# Side-chain replacements in a nanobody against MraZ

Target, the transcriptional regulator MraZ from Chloroflexota: MFIGTFEHNIDEKSRITLPVKFREQLSDGAYIIGGFDRNLIILPSAKFDALAKKVNALSLGDPEARDLQRRIFEHASEVEFDKSGRFILPPTLRKLAHLDNEVTVVGTGEKIEIWSPSLLAEKDARFDEPNAAAELASKYDLSF

Starting nanobody (VHH): EVQLVESGGGLVQAGGSLRLSCVASGIDLSKSGNAWYRQPPGNERDWVATIFREYTVYADSVKGRFTVSRDNAKNTLYLQMNSLEPEDTATYYCWDGLYDIWGQGTLVTVSS

A model of the two together, with the target as the first chain:
Amino acid sequence: MFIGTFEHNIDEKSRITLPVKFREQLSDGAYIIGGFDRNLIILPSAKFDALAKKVNALSLGDPEARDLQRRIFEHASEVEFDKSGRFILPPTLRKLAHLDNEVTVVGTGEKIEIWSPSLLAEKDARFDEPNAAAELASKYDLSF
Amino acid sequence: EVQLVESGGGLVQAGGSLRLSCVASGIDLSKSGNAWYRQPPGNERDWVATIFREYTVYADSVKGRFTVSRDNAKNTLYLQMNSLEPEDTATYYCWDGLYDIWGQGTLVTVSS
């Protein structure tokens, strides 16, 4: 269960670490992929394998399904932590998520997201309006 | 240093087959998504096929005729091209999706 928001930096060798509590849940391996919101997604290997099977089972006659398959698989990479708990963030993934030196690492339950801090702020700006969060929650039948 | 080198192009008659190879050095192809692209004469580079682990996806124009595969022991990406048509004439490139690295290409000419 990945919960919380953390600020981290990418070093001059394109290496990044994750919060200790997130890394502990990745001891059986992890994969990183391009996300759906100009971000990146890190999944434990079991979750990635489940996702990959679902994506691979999509109808091959549907052009949009093929675009999704291509997007996910062509940017996928195994996450390999070094002795210090860092991994190399490949250049293509940095470009895809518009990452410079600073990143925001977000736990969203079963996955980890990596964001440009400014792009995350843009995404979250919708919640500056009164009732925006309540409206979104009601769309999915959530009560608070 | 990362390098991708294509080979196996040539002249082939329509209906024929050809197998392209892409040998990688400096990266481990088994850890990343890889693709074949092609550039027909006077045109832009078009996507052909993608592979990651056991997962493959193909452009509509080549599906059922082309097969992408990888030999991890040789660090080599392959494109098996069957039932070739004159419109398959192009320079074929391999590509690594994590490092955005291209090979120099191999020319395939399909005569009618």
């Amino acid at each position: 269960m990945f919960i919380g928001t953390f600020e981290h930096n990418i070093d001059e060798k394109s290496r990044i670490t994750l919060p200790v509590k997130f890394r502990e849940q990745l001891s059986d391996g992890a994969y990183i992929i391009g996300g759906f919101d100009r971000n990146l997604i890190i999944l434990p290997s079991a979750k990635f394998d489940a996702l990959a099977k679902k994506v691979n089972a999509l109808s091959l006659g549907d052009p949009e399904a093929r675009d999704l398959q291509r997007r996910i698989f062509e940017h996928a990479s195994e996450v390999e932590f070094d002795k210090s708990g860092r991994f190399i963030l490949p250049p293509t993934l940095r470009k895809l998520a518009h990452l410079d030196n600073e990143v925001t690492v977000v736990g969203t339950g079963e996955k980890i997201e990596i964001w440009s801090p400014s792009l995350l702020a843009e995404k979250d700006a919708r919640f500056d309006e009164p009732n925006a969060a309540a409206e979104l929650a009601s769309k999915y039948d959530l009560s608070f | 240093e990362v390098q991708l080198v294509e080979s196996g192009g040539g002249l082939v008659q329509a209906g024929g087959s050809l197998r392209l190879s892409c040998v990688a050095s400096g990266i481990d192809l088994s850890k990343s998504g890889n693709a074949w692209y092609r550039q027909p004469p006077g045109n832009e580079r078009d996507w052909v096929a993608t592979i990651f682990r056991e997962y493959t996806v193909y452009a509509d124009s080549v599906k059922g005729r082309f097969t992408v595969s990888r030999d991890n022991a040789k660090n080599t990406l392959y494109l098996q091209m069957n039932s070739l048509e004159p419109e398959d004439t192009a320079t074929y490139y391999c590509w690594d999706g994590l490092y955005d690295i291209w090979g120099q290409g191999t020319l395939v000419t399909v005569s009618s």

Residues are numbered sequentially along each chain, not by an antibody scheme. The site on MraZ includes helical residues from F48 to N56 and from R66 to H75, strand residues Y31, S77 and E78, and a patch around P90, T92 and K95. The nanobody meets it with all three CDRs and part of its framework.

Every structure and every effect on binding described here is computed, not measured. Each round makes one replacement in the running best, which is initially the starting nanobody.

## Round 1: G33W

Replacing G33 in the nanobody's CDR1 with tryptophan sends computed binding sharply down. The glycine only grazes target F73, E74 and A76, and the variant has no reliably predicted pose. A glancing contact need not mean spare room: the backbone may lie too close to MraZ to admit an indole ring.

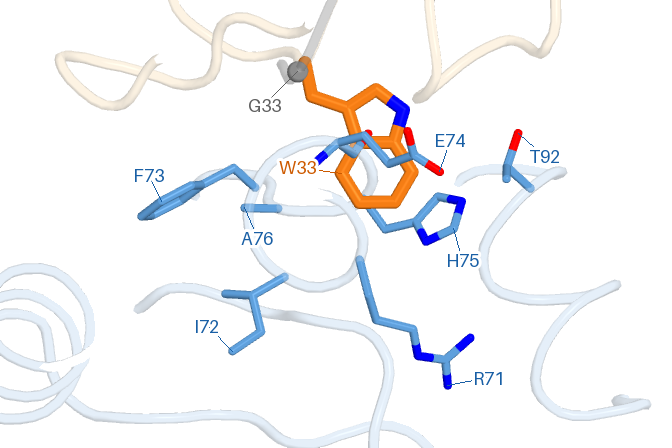
G33W laid onto the earlier pose near target F73, E74 and A76, with the old side chain gray, the new one orange and target residues blue. Only one of the repeated predictions is pictured each time, with dashes for its possible hydrogen bonds; the text goes by what most predictions agree on, which may be fewer bonds.

## Round 2: D100Y

D100Y, in CDR3, ranks about level with the running best and is not kept. The aspartate has a salt bridge to target K95 and a backbone hydrogen bond to T92, whereas tyrosine simply rests against T92. Binder L98 loses some contacts, while binder K31 and Y37 gain hydrogen bonds to target E78 and E74. These changes may offset one another.

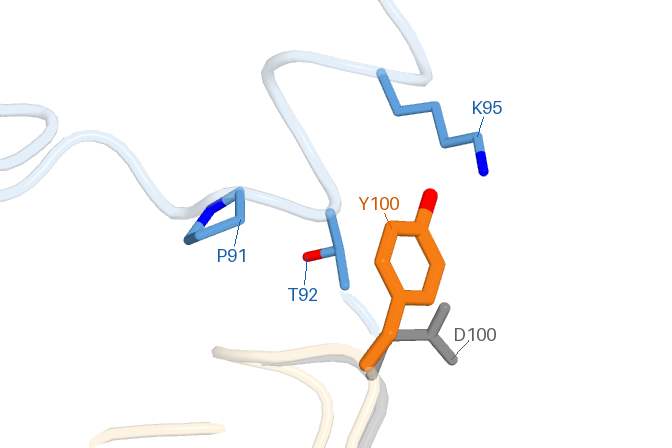
D100Y beside target P91, T92 and K95.

## Round 3: D100Q

Glutamine at the same position leaves computed binding essentially unchanged, so D100 stays. It too gives up the bridge to target K95 and lies against T92, with similar shifts elsewhere and an added hydrogen bond from binder T50 to target E74. Two quite different neutral residues are tolerated, which suggests that the salt bridge is dispensable.

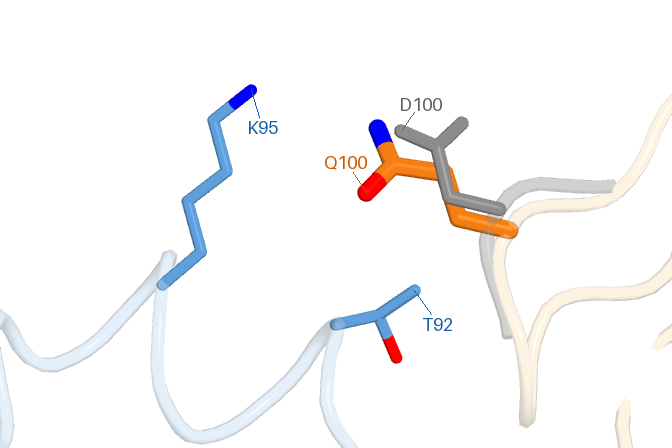
D100Q beside target T92 and K95.

## Round 4: G33K

With G33K, the design ranks far below the running best. Lysine might seem a natural partner for target E74, which the glycine brushes, but no dependable pose emerges. Since a flexible, charged chain fares as poorly as tryptophan, lack of space is the likelier explanation.

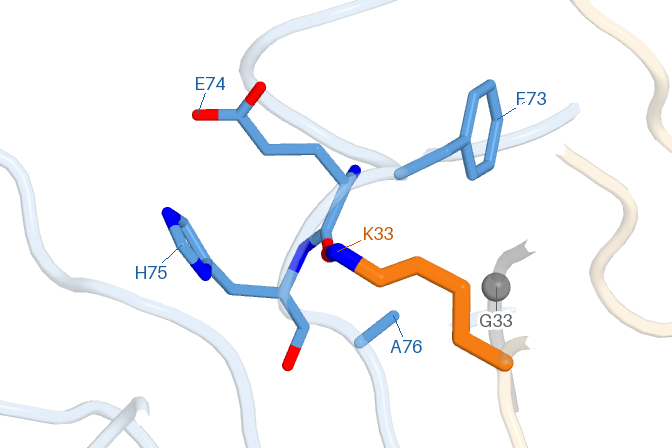
G33K near target F73, E74, H75 and A76.

## Round 5: G33F

Computed binding also drops steeply with G33F. Phenylalanine could in principle stack with target F73, yet the model cannot place this variant with confidence. All three replacements are much larger than glycine, consistent with a close approach of CDR1 to the target.

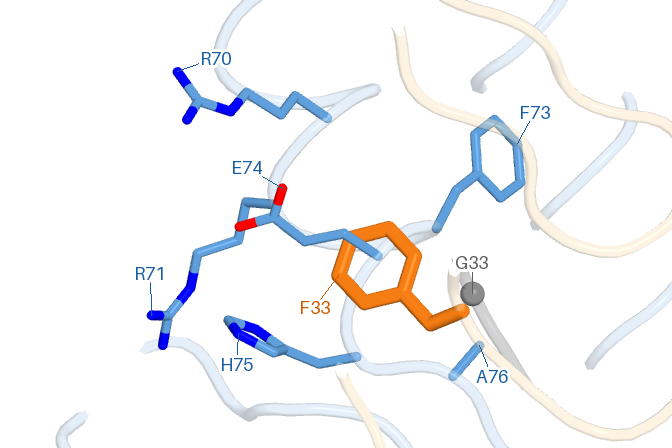
G33F laid onto the earlier pose near target F73, E74, H75 and A76.

## Round 6: T50K

T50K, in CDR2, ranks much lower than the running best. Threonine sits against target F73 and E74, and with lysine the pose becomes uncertain. A short, branched residue probably fits a space here that a long one cannot, even with a complementary charge nearby.

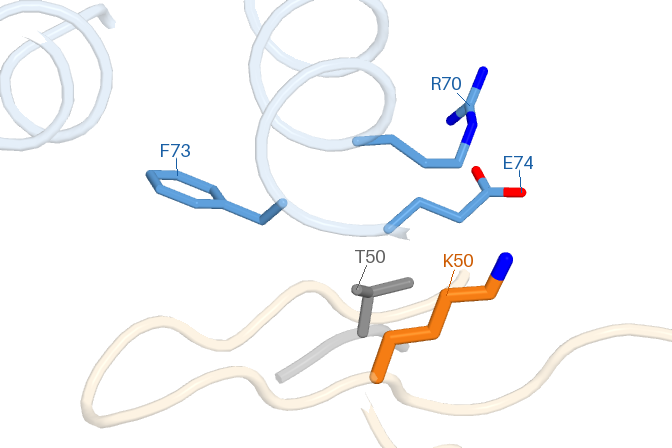
T50K near target R70, F73 and E74.

## Round 7: G97L

Putting leucine in place of G97 in CDR3 brings computed binding down by a wide margin. Glycine hydrogen-bonds to target T92 through its backbone, and the variant yields no trustworthy pose. Leucine has the same backbone groups, so its bulk or its narrower range of backbone angles may be responsible.

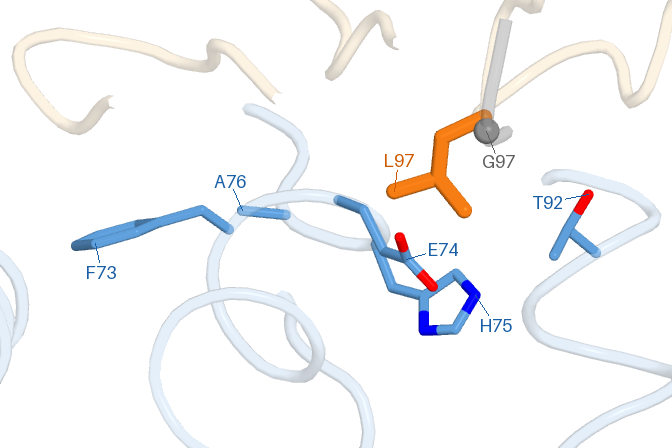
G97L laid onto the earlier pose near target E74, H75 and T92.

## Round 8: Y55Q

The CDR2 replacement Y55Q drops the design far down the ranking. Tyrosine lies across target A52, N56 and F73, spanning two helical segments, while the glutamine variant cannot be placed reliably. A slim polar side chain presumably cannot supply the ring's broad packing surface.

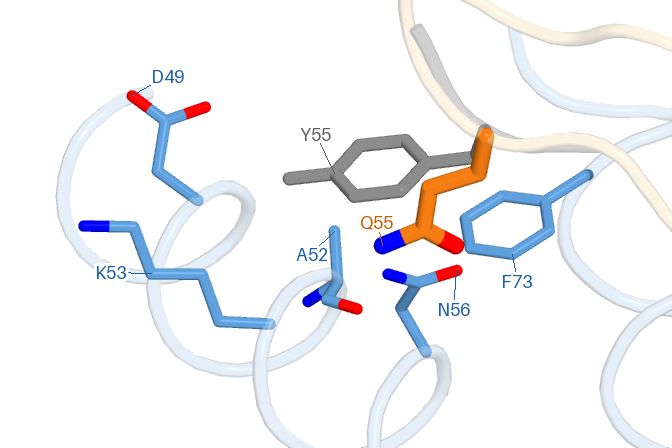
Y55Q laid onto the earlier pose near target A52, N56 and F73.

## Round 9: G97D

G97D lowers computed binding heavily. Again, no convincing pose replaces the one in which the glycine backbone bonds to target T92. A negative charge near target E74 could be unfavorable, but neutral leucine also fares badly, so crowding or loop shape is the more general explanation.

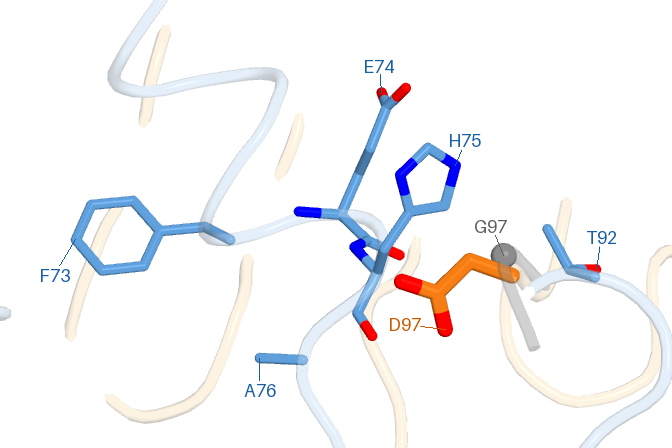
G97D laid onto the earlier pose near target E74, H75 and T92.

## Round 10: V57D

Exchanging V57 in CDR2 for aspartate gives a much lower rank. Valine nestles against target R66, Q69 and R70, and the variant has no well-defined pose. The two arginines might appear to invite an acid, but their long stems also offer nonpolar surface. Covering that surface with a carboxylate probably costs more in lost hydration than it returns.

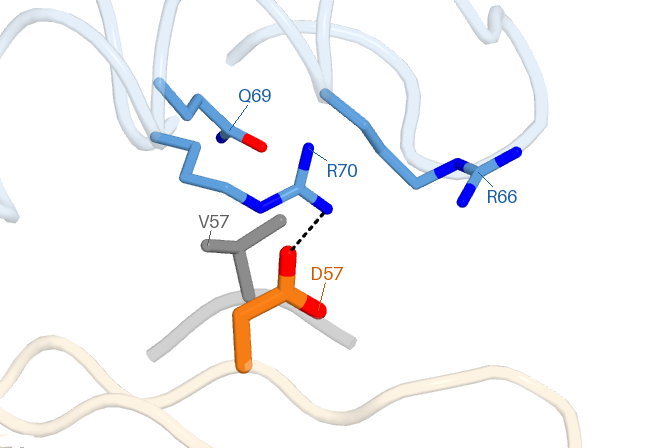
V57D near target R66, Q69 and R70.

## Round 11: W95R

Computed binding goes up with W95R, at the base of CDR3, and this design becomes the running best. Tryptophan only presses against target E74, whereas arginine forms a salt bridge with it. Binder A35 now packs against E74 as well, Y37 hydrogen-bonds to it, and binder K31 gains a backbone hydrogen bond with target E78.

The Y37 and K31 bonds also appear in rounds 2 and 3 without benefit, so the likelier source of the gain is giving the glutamate a charged partner from a position with room for a long side chain.

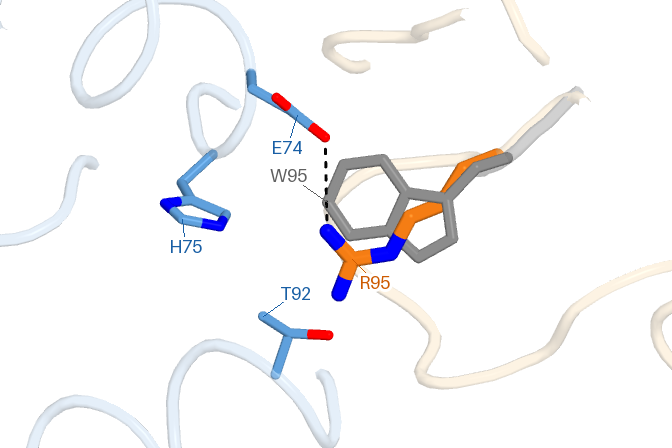
W95R beside target E74, H75 and T92.

## Round 12: L98R

Added to W95R, the CDR3 replacement L98R ranks higher and is carried forward in the new running best. Arginine retains leucine's packing against target S77 and P90 and its backbone hydrogen bonds with T92, but loses the contact with L93. Elsewhere, binder S32 meets target S77 and binder R95 gains a hydrogen bond to H75, while binder K31 loses a hydrogen bond to S77 and its salt bridge to E80.

R98 makes no salt bridge of its own, and the contacts do not clearly explain the gain. Its stem appears able to stand in for much of leucine's nonpolar surface.

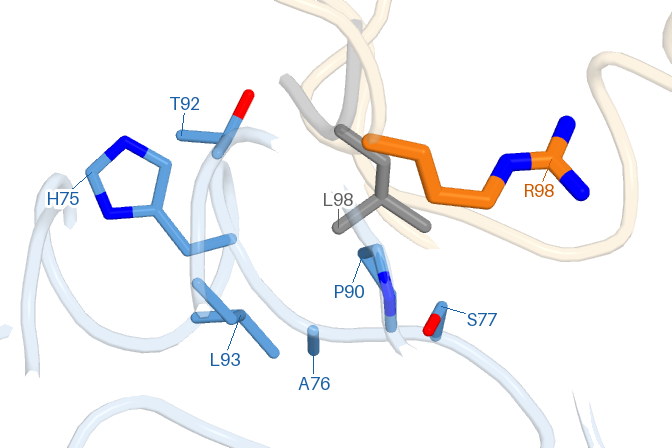
L98R beside target S77, P90, T92 and L93.

## Round 13: F52R

F52R, in CDR2, takes computed binding far below that of the running best. Phenylalanine fits among target Y31, F48, F73 and A76, and with arginine the placement is no longer reliable. This largely aromatic pocket probably suits a hydrophobic ring and offers little to compensate a buried charge.

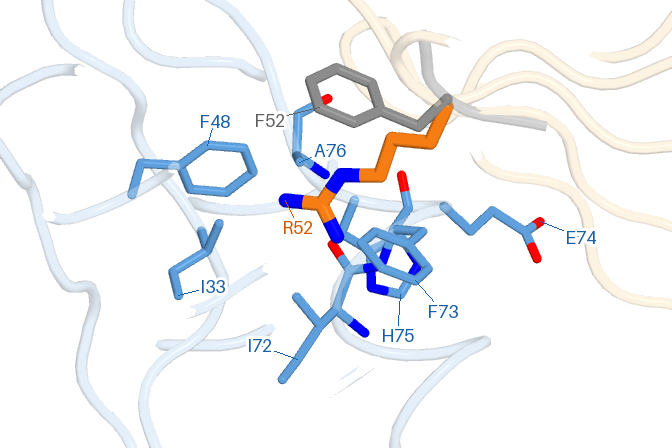
F52R laid onto the earlier pose near target F48, F73 and A76.

## Round 14: G97R

The G97R variant ranks far lower. Arginine forms a salt bridge with target E74 and a hydrogen bond to H75, but the glycine's backbone bond to T92 disappears. Binder R95 loses its own bridge to E74, and binder S32 and Y37 lose packing, although K31 regains its bridge to target E80. The new side chain seems to displace existing contacts, in keeping with a position that has little room.

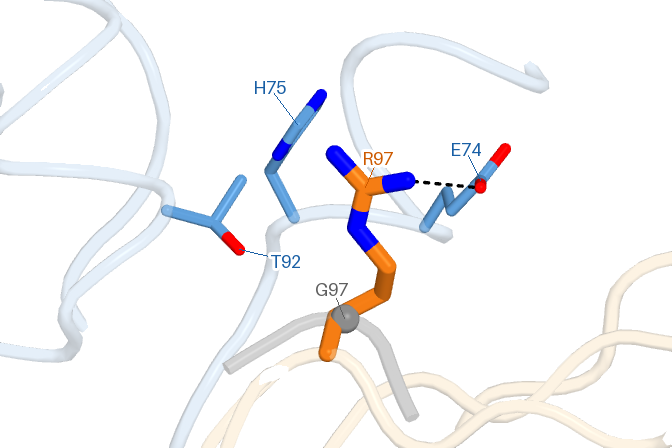
G97R beside target E74, H75 and T92.

## Round 15: Y58W

Y58W, in CDR2, makes no appreciable difference to computed binding and is not retained. Both tyrosine and tryptophan only skim target R66, so the larger ring apparently finds nothing more to engage.

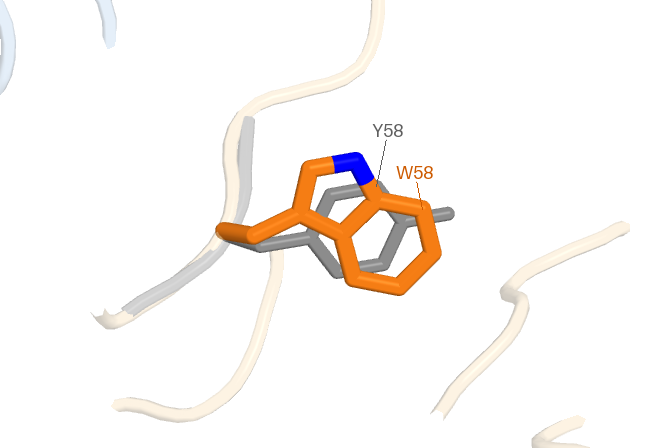
Y58W, with no target residue close enough to be drawn.

## Round 16: G97N

Computed binding falls a long way with G97N. Asparagine keeps the backbone bond to target T92, rests against E74 and hydrogen-bonds to that residue's backbone. Binder K31, V57 and D100 also gain contacts, but A35 and Y37 stop packing against E74, and S32 leaves target S77. Preserving the T92 bond is evidently not enough. Together, the four replacements suggest that glycine lets CDR3 settle without disturbing its neighbors.

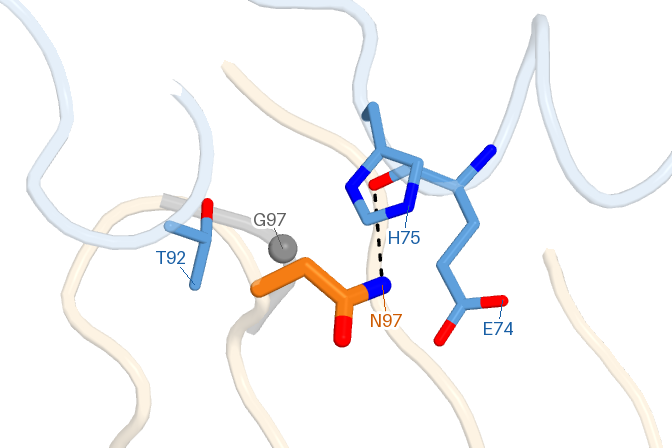
G97N beside target E74, H75 and T92.

## The resulting design

The best design overall carries W95R and L98R. It ranks far above the starting nanobody, and its interface is predicted with confidence.

Its sequence: EVQLVESGGGLVQAGGSLRLSCVASGIDLSKSGNAWYRQPPGNERDWVATIFREYTVYADSVKGRFTVSRDNAKNTLYLQMNSLEPEDTATYYCRDGRYDIWGQGTLVTVSS

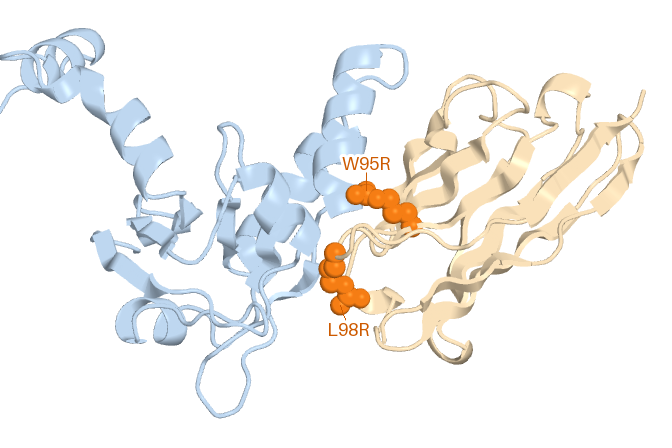
The whole final complex, with MraZ pale blue, the nanobody pale orange and the side chains that differ from the start shown as orange spheres.

## What MraZ wants from a binder

The predictions favor an interface centered on target F73 and E74. Around F73, they favor rings at binder F52 and Y55 and compact, uncharged side chains at T50 and V57. For E74, they favor arginine at binder position 95, accompanied by hydrogen bonds from Y37 and T50. Arginine is also preferred to leucine at binder position 98, against target S77 and P90, though it is tested only alongside R95.

Backbone contacts carry much of the rest: binder K31 and G33 pair with target E78 and A76, and binder residues 97 to 100 hydrogen-bond to T92. Both G33 and G97 are best left as glycine on this evidence, although alanine and serine are untried. The salt bridges from binder R53 to target D49 and from binder D60 to target R66 are present in the model but untested. Binder positions 58 and 100 tolerate the replacements tried, with no predicted gain.

The predictions argue against adding bulk at the two glycines, stripping the rings from CDR2, and introducing a charge merely because an opposite one is near. Lysine at binder position 33 or 50, aspartate at 57 and arginine at 97 all rank far lower. A complementary charge appears to help where it has room and leaves the surrounding packing intact.